# Fitting an antibody to a cyanobacterial addiction module protein

The surface we are covering is a largely helical face of an addiction module protein from Cyanobacteriota, where hydrophobic side chains lie beside charged and polar ones. Our binder is an antibody Fv, with a heavy chain (HC) and a light chain (LC), each numbered sequentially.

The target: MTQISPQTIYDNLEFIDRIDIAQSAAYRQLAVEALADPELSLEWRKAIADRLNQANNELTIHLVEEDSY

The starting antibody: VH: QVQLLESGGKLVKPGGSLRLSCAASGFTLGDYNMIWIRQAPGKGLEWISYIFGVGGVAIYADSLMGRFTISRDNAKNSLYLQMNSLRTEDTAVYYCARDDKFKLSDGGSVLTIAHWGQGTLVTVSS VL: DIVMTQSPLSLPVTPGEPASISCRSSQSLVNDKGKNYLEWYLQKPGQSPQLLIYLASNRFSGVPDRFSGSGSGTDFTLKISRVEAEDAGVYYCMQDLHKSITFGGGTKVEIK

Predicted structure:
């Protein structure tokens, strides 16, 4: 009931590079906690991990592009 | 091209330890979830462990929990399997495999393993 | 633990004839969106396994049309419409929905 759904965790990662840094960090932390949750299906843990990885890579690429000048 | 190459398999006595390595090339290992699967001689495939690309999280087959540890070194683009307290039933070919990130349009993810190593043989015998 | 049971264990087939392999799961493999998380792999002699079918019925890239998958819930079938010599090997079903990854015990297809 007070638990955030895996769908919400997954959806919150979609536009991680378009929200403020504090909110981005909070969403990514919730995703890491979901990965460690043994009650989640592998299907959901894998889906969240894949999107979190993509989100981390997008933040890295975004920073490199801003610094490349 | 994507390649996975396992190494470190050898003859080990029961109760011993062994560390297997999997060298990845053609892709960045840290971007992918990775898998160890084994096959005892004349037997079927058995999943061992799965490590997520992020978050420092790994999962293990229940029957092997506590004896084996999966890890990665992204700087060396390598995956490892530490095996302790080895038993004769651990004799198998050990495969390194990649979760190839097949994503569904509805946001789901399907484990598709299209890239396997050639395997490394571990023999546990007195 | 989820149990994946394949039948038959061994299947001798005459070239050009059809083959059918069954996989049964102790729990439903349907996720909350109605998709069946069941995959089929072929391991040819001396080779690493190769992916044939994902989500019960979708052929992976490069897999010939003679392979088809069907079924839902707990019962799944892989069919080969006309077996060729290169199809010899051991076929495995695999589930990736639940808390673990589970392979079936395998079905050995032998060409007579």
């Amino acid at each position: 009931m007070t638990q955030i759904s895996p769908q919400t965790i997954y959806d919150n990662l979609e536009f991680i590079d378009r929200i403020d840094i504090a909110q981005s960090a909070a969403y990514r932390q919730l995703a890491v906690e979901a990965l460690a949750d043994p009650e989640l299906s592998l299907e959901w843990r894998k889906a969240i991990a894949d999107r979190l990885n993509q989100a981390n890579n997008e933040l890295t690429i975004h920073l490199v592009e801003e610094d490349s000048y | 091209q994507v390649q996975l190459l396992e190494s470190g398999g050898k003859l080990v006595k029961p109760g011993g330890s062994l560390r297997l390595s999997c060298a990845a090339s053609g892709f960045t290992l840290g971007d992918y979830n990775m898998i160890w699967i084994r096959q005892a001689p004349g037997k079927g495939l058995e999943w061992i462990s799965y490590i997520f690309g992020v978050g420092g999280v790994a999962i293990y087959a229940d029957s092997l929990m506590g004896r084996f540890t999966i890890s990665r070194d992204n700087a060396k683009n390598s995956l490892y399997l530490q095996m302790n307290s080895l038993r004769t039933e651990d004799t198998a070919v050990y495969y390194c495999a990649r979760d190839d990130k097949f994503k569904l349009s509805d946001g789901g993810s399907v484990l598709t393993i299209a890239h396997w190593g050639q395997g490394t043989l571990v023999t546990v015998s007195s | 633990d989820i149990v994946m049971t394949q039948s038959p264990l061994s299947l001798p087939v005459t070239p050009g004839e059809p083959a059918s392999i069954s996989c049964r799961s102790s729990q439903s493999l349907v996720n909350d969106k109605g998709k069946n998380y069941l995959e089929w792999y072929l391991q040819k002699p001396g080779q690493s396994p190769q992916l044939l079918i994902y989500l019960a019925s979708n052929r992976f890239s490069g897999v010939p049309d003679r392979f088809s998958g069907s079924g839902s819930g707990t019962d799944f079938t892989l069919k080969i419409s006309r077996v060729e010599a290169e199809d010899a090997g051991v076929y495995y079903c695999m589930q990736d929905l639940h808390k673990s990854i589970t392979f079936g015990g395998g079905t050995k297809v032998e060409i007579k």

Every structure and binding effect we discuss is computed rather than measured. Each round mutates the running best and is compared with it.

## Round 1: LC Ser100→Pro

This mutation is predicted to diminish binding sharply. The serine, in CDR-L3, only grazes target Leu42, yet the variant has no reliable pose. Proline restricts the backbone and may disturb the loop in this setting, though the contacts cannot tell us. We keep the starting design.

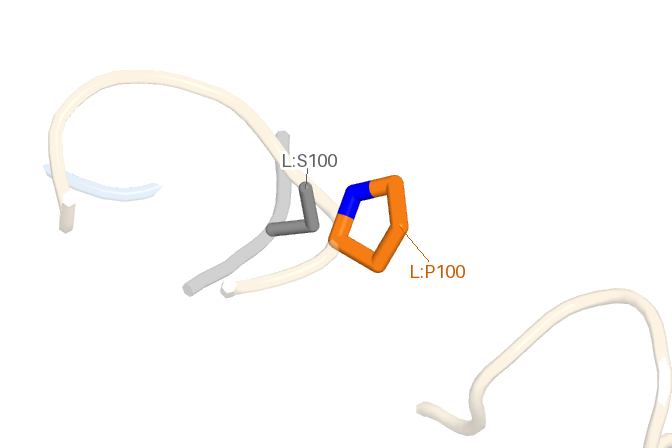
LC Ser100→Pro, with no target residue near enough to draw; close-ups show old side chains gray, new ones orange and target residues blue. The close-ups each come from a single predicted structure, whose polar contacts are dashed; the description keeps to bonds found in a majority of the models.

## Round 2: HC Gly30→Tyr, LC Asn31→His, LC Asp96→Leu, LC His98→Tyr

These four rank far lower, and we discard them. Beforehand, LC Asn31 hydrogen-bonds to target Glu43, LC His98 pairs backbones with target Leu42, and the other two hardly make contact. Afterward there is no dependable pose, so we cannot assign blame.

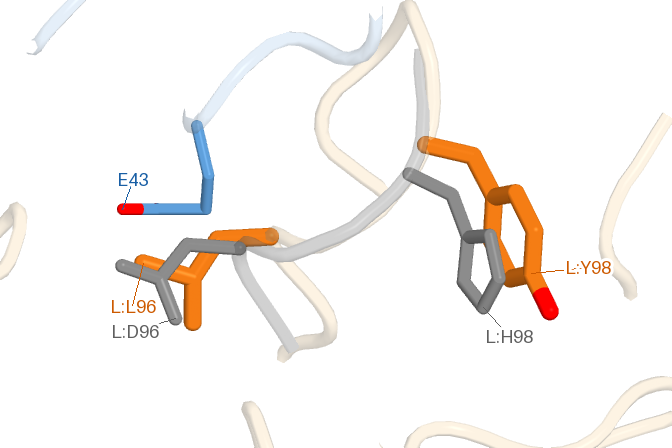
LC His98→Tyr and Asp96→Leu, with target Glu43.

## Round 3: HC Asp31→Ala, HC Phe52→Arg

This pair is expected to reduce affinity greatly and is dropped. HC Asp31 is peripheral, but HC Phe52, in CDR-H2, rests against target Leu42, Arg45 and Ala49. Putting a positive charge on that partly hydrophobic, already positive patch is a plausible culprit, although we have no convincing pose to check.

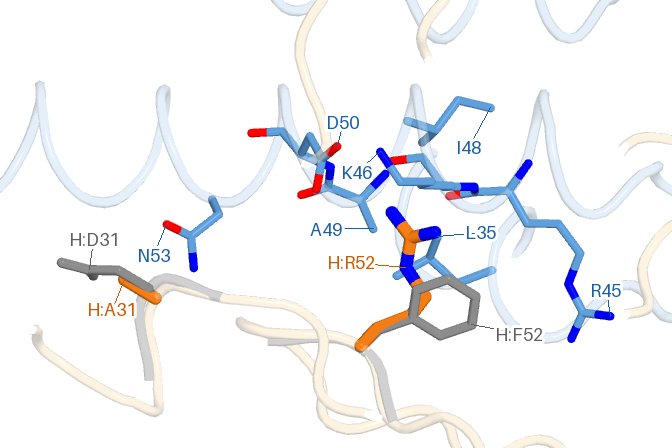
HC Phe52→Arg and Asp31→Ala laid onto the earlier pose, with target residues including Arg45, Lys46 and Ala49.

## Round 4: HC Gly55→Tyr

Predicted binding is about unchanged. Where the CDR-H2 glycine only brushes the target, tyrosine lies against target Val32 and Leu52 and hydrogen-bonds to Asn56. However, hydrogen bonds to target Asp50, Tyr10 and Lys46 disappear elsewhere, perhaps canceling the gain. The starting design stays.

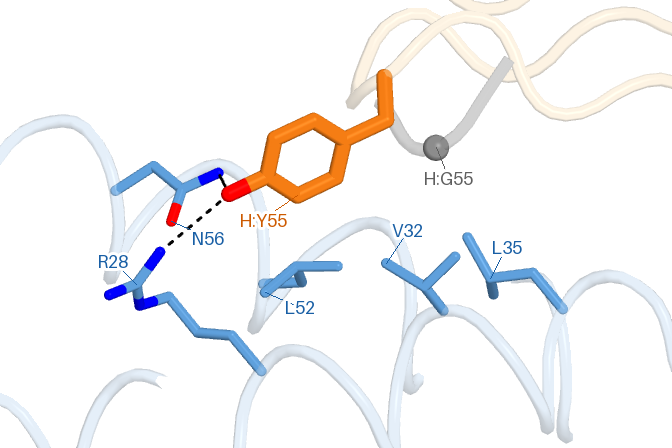
HC Gly55→Tyr, with target residues including Val32, Leu52 and Asn56.

## Round 5: HC Asp31→Asn, HC Gly108→Ala, LC Asn31→Ser, LC Leu97→Ile

This set ranks about level and is not kept. The HC positions contribute little contact either way. The shorter LC Ser31 loses the hydrogen bond to target Glu43, while LC Ile97 preserves leucine's packing on Glu43 and its backbone bonds to target Leu42 and Glu43. Notice that those bonds use main-chain atoms, which both residues supply.

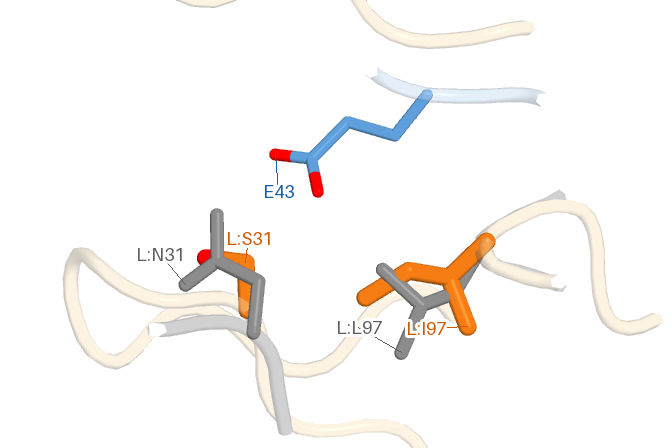
LC Leu97→Ile and Asn31→Ser, with target Glu43.

## Round 6: HC Gly107→Leu, LC Ser100→Leu

Expected affinity hardly moves, so neither is retained. In CDR-H3, HC Leu107 gives up glycine's backbone hydrogen bond to target Tyr10 and merely skims Glu43. LC Leu100 makes no lasting contact. The Tyr10 bond looks dispensable.

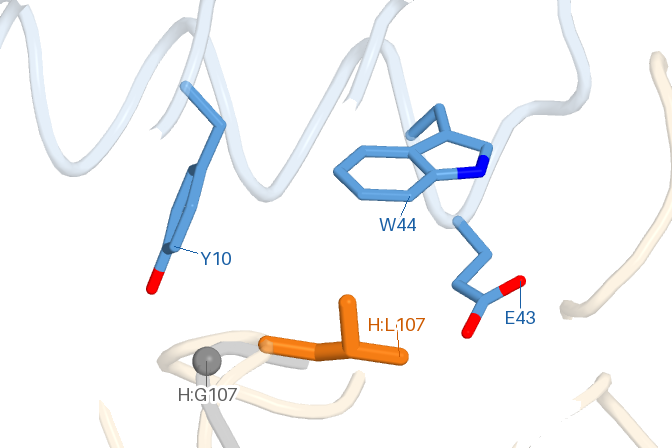
HC Gly107→Leu, with target Tyr10, Glu43 and Trp44.

## Round 7: HC Asp31→Lys, HC Val54→Tyr

Together these are computed to be unfavorable, and we leave them behind. HC Val54 sits against target Ala49, Leu52 and Asn53, while HC Asp31 grazes Asn53 and Asn57. One mutation adds bulk and the other reverses a charge, but without a trustworthy pose we cannot separate their effects.

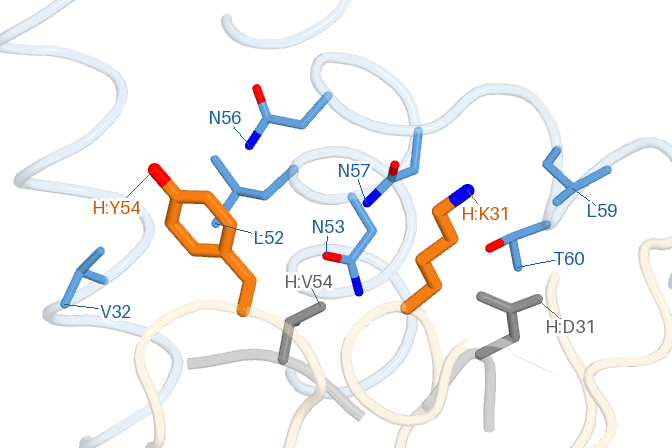
HC Val54→Tyr and Asp31→Lys, with target residues including Leu52, Asn53 and Asn57.

## Round 8: HC Gly53→Ser

This mutation is predicted to boost binding and gives us a new running best. The CDR-H2 glycine has no stable contact, whereas serine packs against target Asn53. A small side chain seems to fill a gap, outweighing the lost hydrogen bond between HC Ser109 and target Asp50.

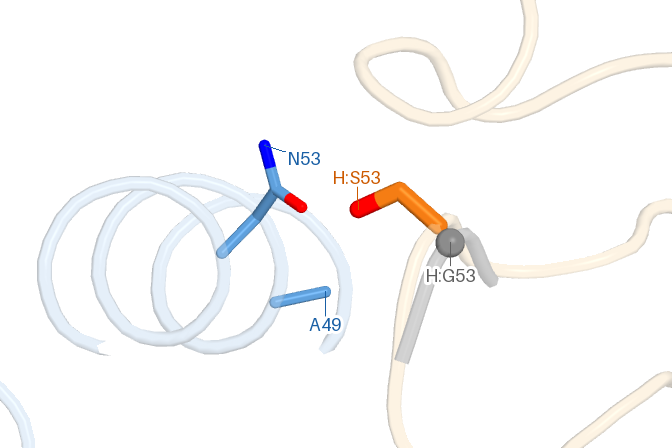
HC Gly53→Ser, with target Ala49 and Asn53.

## Round 9: HC Ser53→Arg, HC Asp99→Tyr, HC Ser109→Met, LC Asp96→Glu

The combination ranks much lower, has no credible pose and is discarded. It removes two CDR-H3 partners of target Lys46: the salt bridge from HC Asp99 and the hydrogen bond from HC Ser109. Arginine may also crowd target Asn53, and the lightly contacting LC Asp96 grows longer. Any of these could contribute.

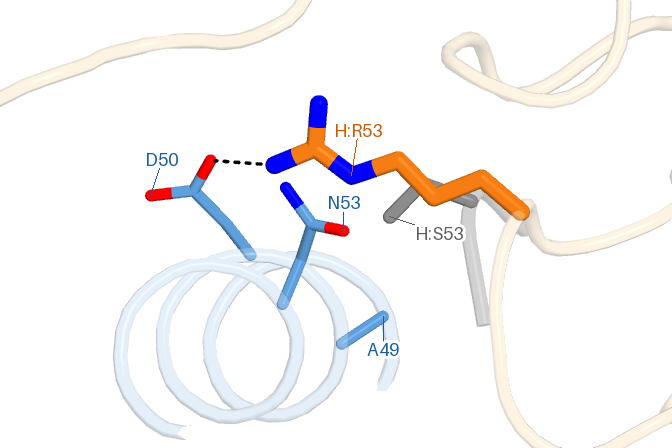
HC Ser53→Arg, with target Ala49, Asp50 and Asn53.

## Round 10: HC Gly55→Tyr

With HC Ser53 present, the tyrosine is computed to be roughly neutral and is not kept. It again reaches target Val32, Leu52 and Asn56, but hydrogen bonds to target Asp50 and Lys46 go, and HC Phe52 trades target Leu42 for Leu35. New local contacts need not add up to a net gain.

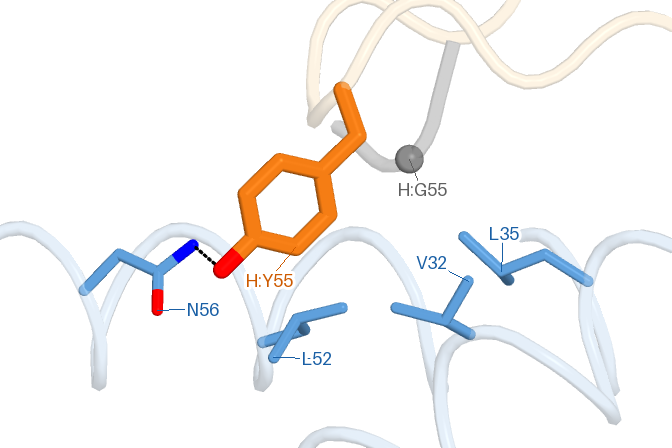
HC Gly55→Tyr, with target Val32, Leu35, Leu52 and Asn56.

## Round 11: HC Ser53→Ala, HC Lys101→Pro, LC Asp32→Ser, LC Lys33→Asp

These are expected to reduce affinity, so the running best stands. HC Ala53 loosens the contact with target Asn53, and the other three new residues make no persistent contact. Removing LC Asp32 should relieve repulsion from target Glu43, but LC Asn31 stops packing there, and HC Phe52 loses target Leu42 and Lys46. Thinner packing may explain the decline.

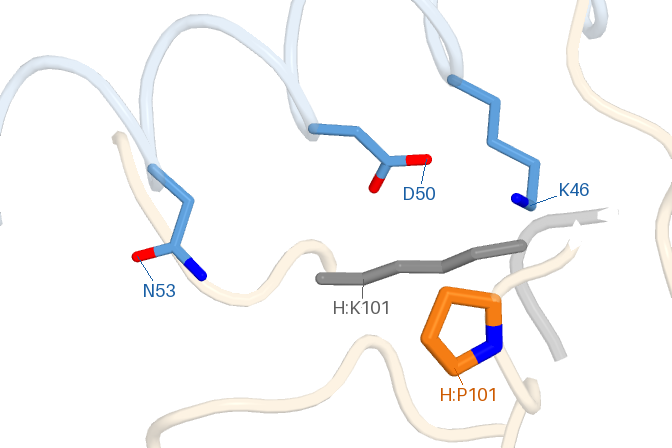
HC Lys101→Pro, with target Lys46, Asp50 and Asn53.

## Round 12: HC Gly55→Tyr, HC Lys101→Pro

This pair is expected to enhance affinity and becomes the running best. The pose shifts, with HC Tyr55 again meeting target Val32, Leu52 and Asn56. In CDR-H3, the lysine skims target Lys46, Asp50 and Asn53, and its replacement skims only Lys46.

Compare round 10: the only difference is the proline, so it helps in this context. It might stiffen the loop or remove a positive charge near target Lys46, but the contacts do not settle that.

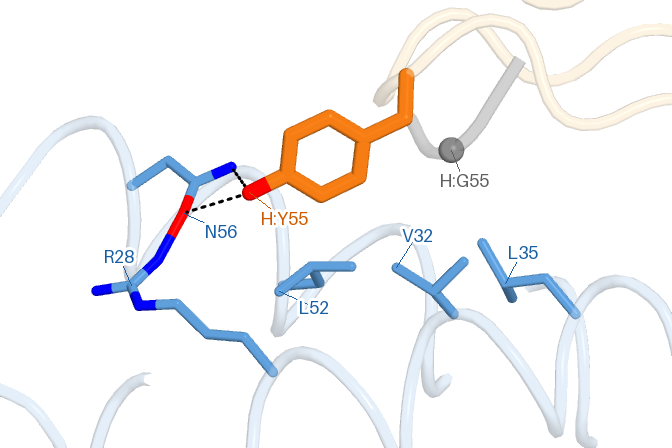
HC Gly55→Tyr, with target residues including Val32, Leu52 and Asn56.

## Round 13: HC Val54→Tyr, HC Leu111→Asp

The variant ranks about the same and is set aside. In a shifted pose, HC Tyr54 exchanges target Ala49 for packing and a hydrogen bond at Asn56, keeping Leu52. HC Asp111, in CDR-H3, presses against target Lys46, which the leucine only brushes, but also approaches the like-charged Asp50. Attraction and repulsion may offset each other.

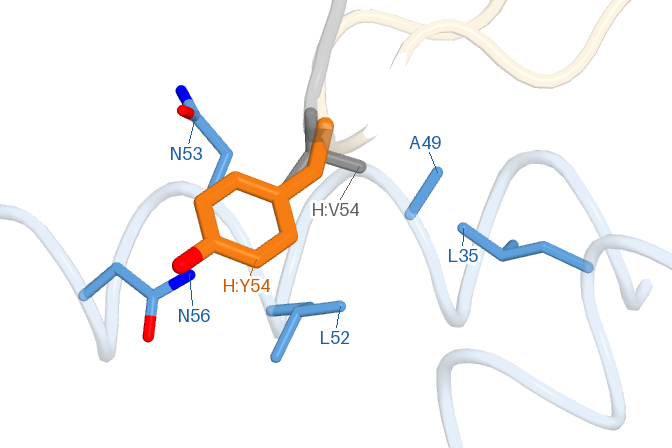
HC Val54→Tyr, with target residues including Ala49, Leu52 and Asn56.

## Round 14: HC Gly30→Arg

We see essentially no change in predicted binding and keep the glycine. Neither residue at this CDR-H1 position holds a contact with the target, so the added charge apparently finds no partner.

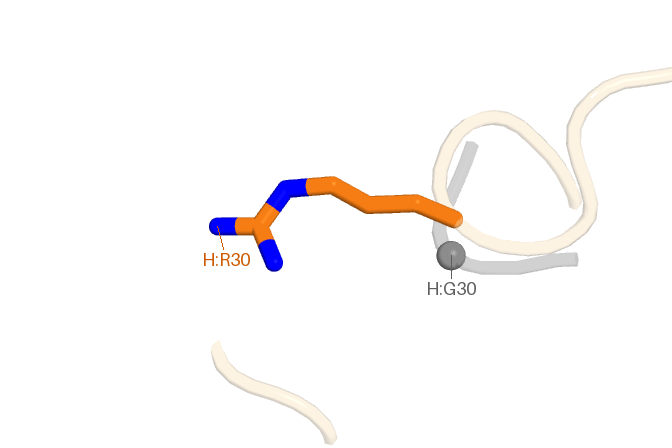
HC Gly30→Arg, with no target residue close enough to draw.

## Round 15: HC Ser53→Ala, HC Val54→Tyr, HC Leu111→Asp, LC Ser100→Pro

This set is computed to be favorable and is carried forward. The pose shifts again. HC Ala53 packs against target Asn53, which the serine had drifted away from. HC Tyr54 meets target Asn56, HC Asp111 sits by Lys46 and Asp50, and LC Pro100 has no steady contact. As in round 13, HC Asp31 and Asn33 gain hydrogen bonds to target Asn53 and Asp50, respectively.

The advantage over that round must come from the alanine, the LC proline or both. Remember that this proline alone ranks far lower in the starting design: context matters.

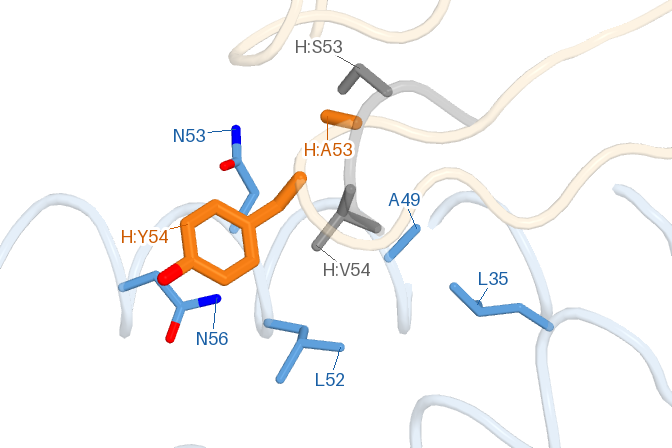
HC Val54→Tyr and Ser53→Ala, with target residues including Asn53 and Asn56.

## What this target wants

Round 15 gives our best design, which ranks far above the start, with a moderately confident predicted interface. It carries HC Ala53, Tyr54, Tyr55, Pro101 and Asp111, plus LC Pro100.

Its sequence: VH: QVQLLESGGKLVKPGGSLRLSCAASGFTLGDYNMIWIRQAPGKGLEWISYIFAYYGVAIYADSLMGRFTISRDNAKNSLYLQMNSLRTEDTAVYYCARDDPFKLSDGGSVDTIAHWGQGTLVTVSS VL: DIVMTQSPLSLPVTPGEPASISCRSSQSLVNDKGKNYLEWYLQKPGQSPQLLIYLASNRFSGVPDRFSGSGSGTDFTLKISRVEAEDAGVYYCMQDLHKPITFGGGTKVEIK

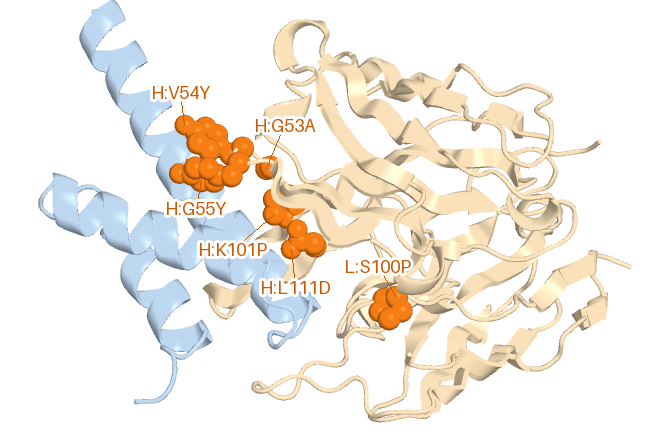
The final complex, target pale blue and binder pale orange, with side chains that differ from the start as orange spheres.

The predictions favor an aromatic CDR-H2: HC Phe52 over target Leu35, Arg45, Lys46 and Ala49, Tyr55 on target Val32 and Leu52, and Tyr54 at target Asn56. The tyrosines appear in improved designs only alongside other mutations. HC position 53 suits a small residue, serine or alanine, against target Asn53, and HC Pro101 helps when Tyr55 is present.

Around target Lys46, the modeled interface uses acidic partners, with salt bridges from HC Asp99 and LC Asp96, while polar HC Asn33 bonds to target Asp50. LC position 97 accepts leucine or isoleucine, with its backbone paired to target Leu42 and Glu43.

The predictions caution against arginine at HC 52 or 53 and against losing HC Asp99, although each is tested only in combination. They also discourage treating a mutation as good or bad apart from the design around it.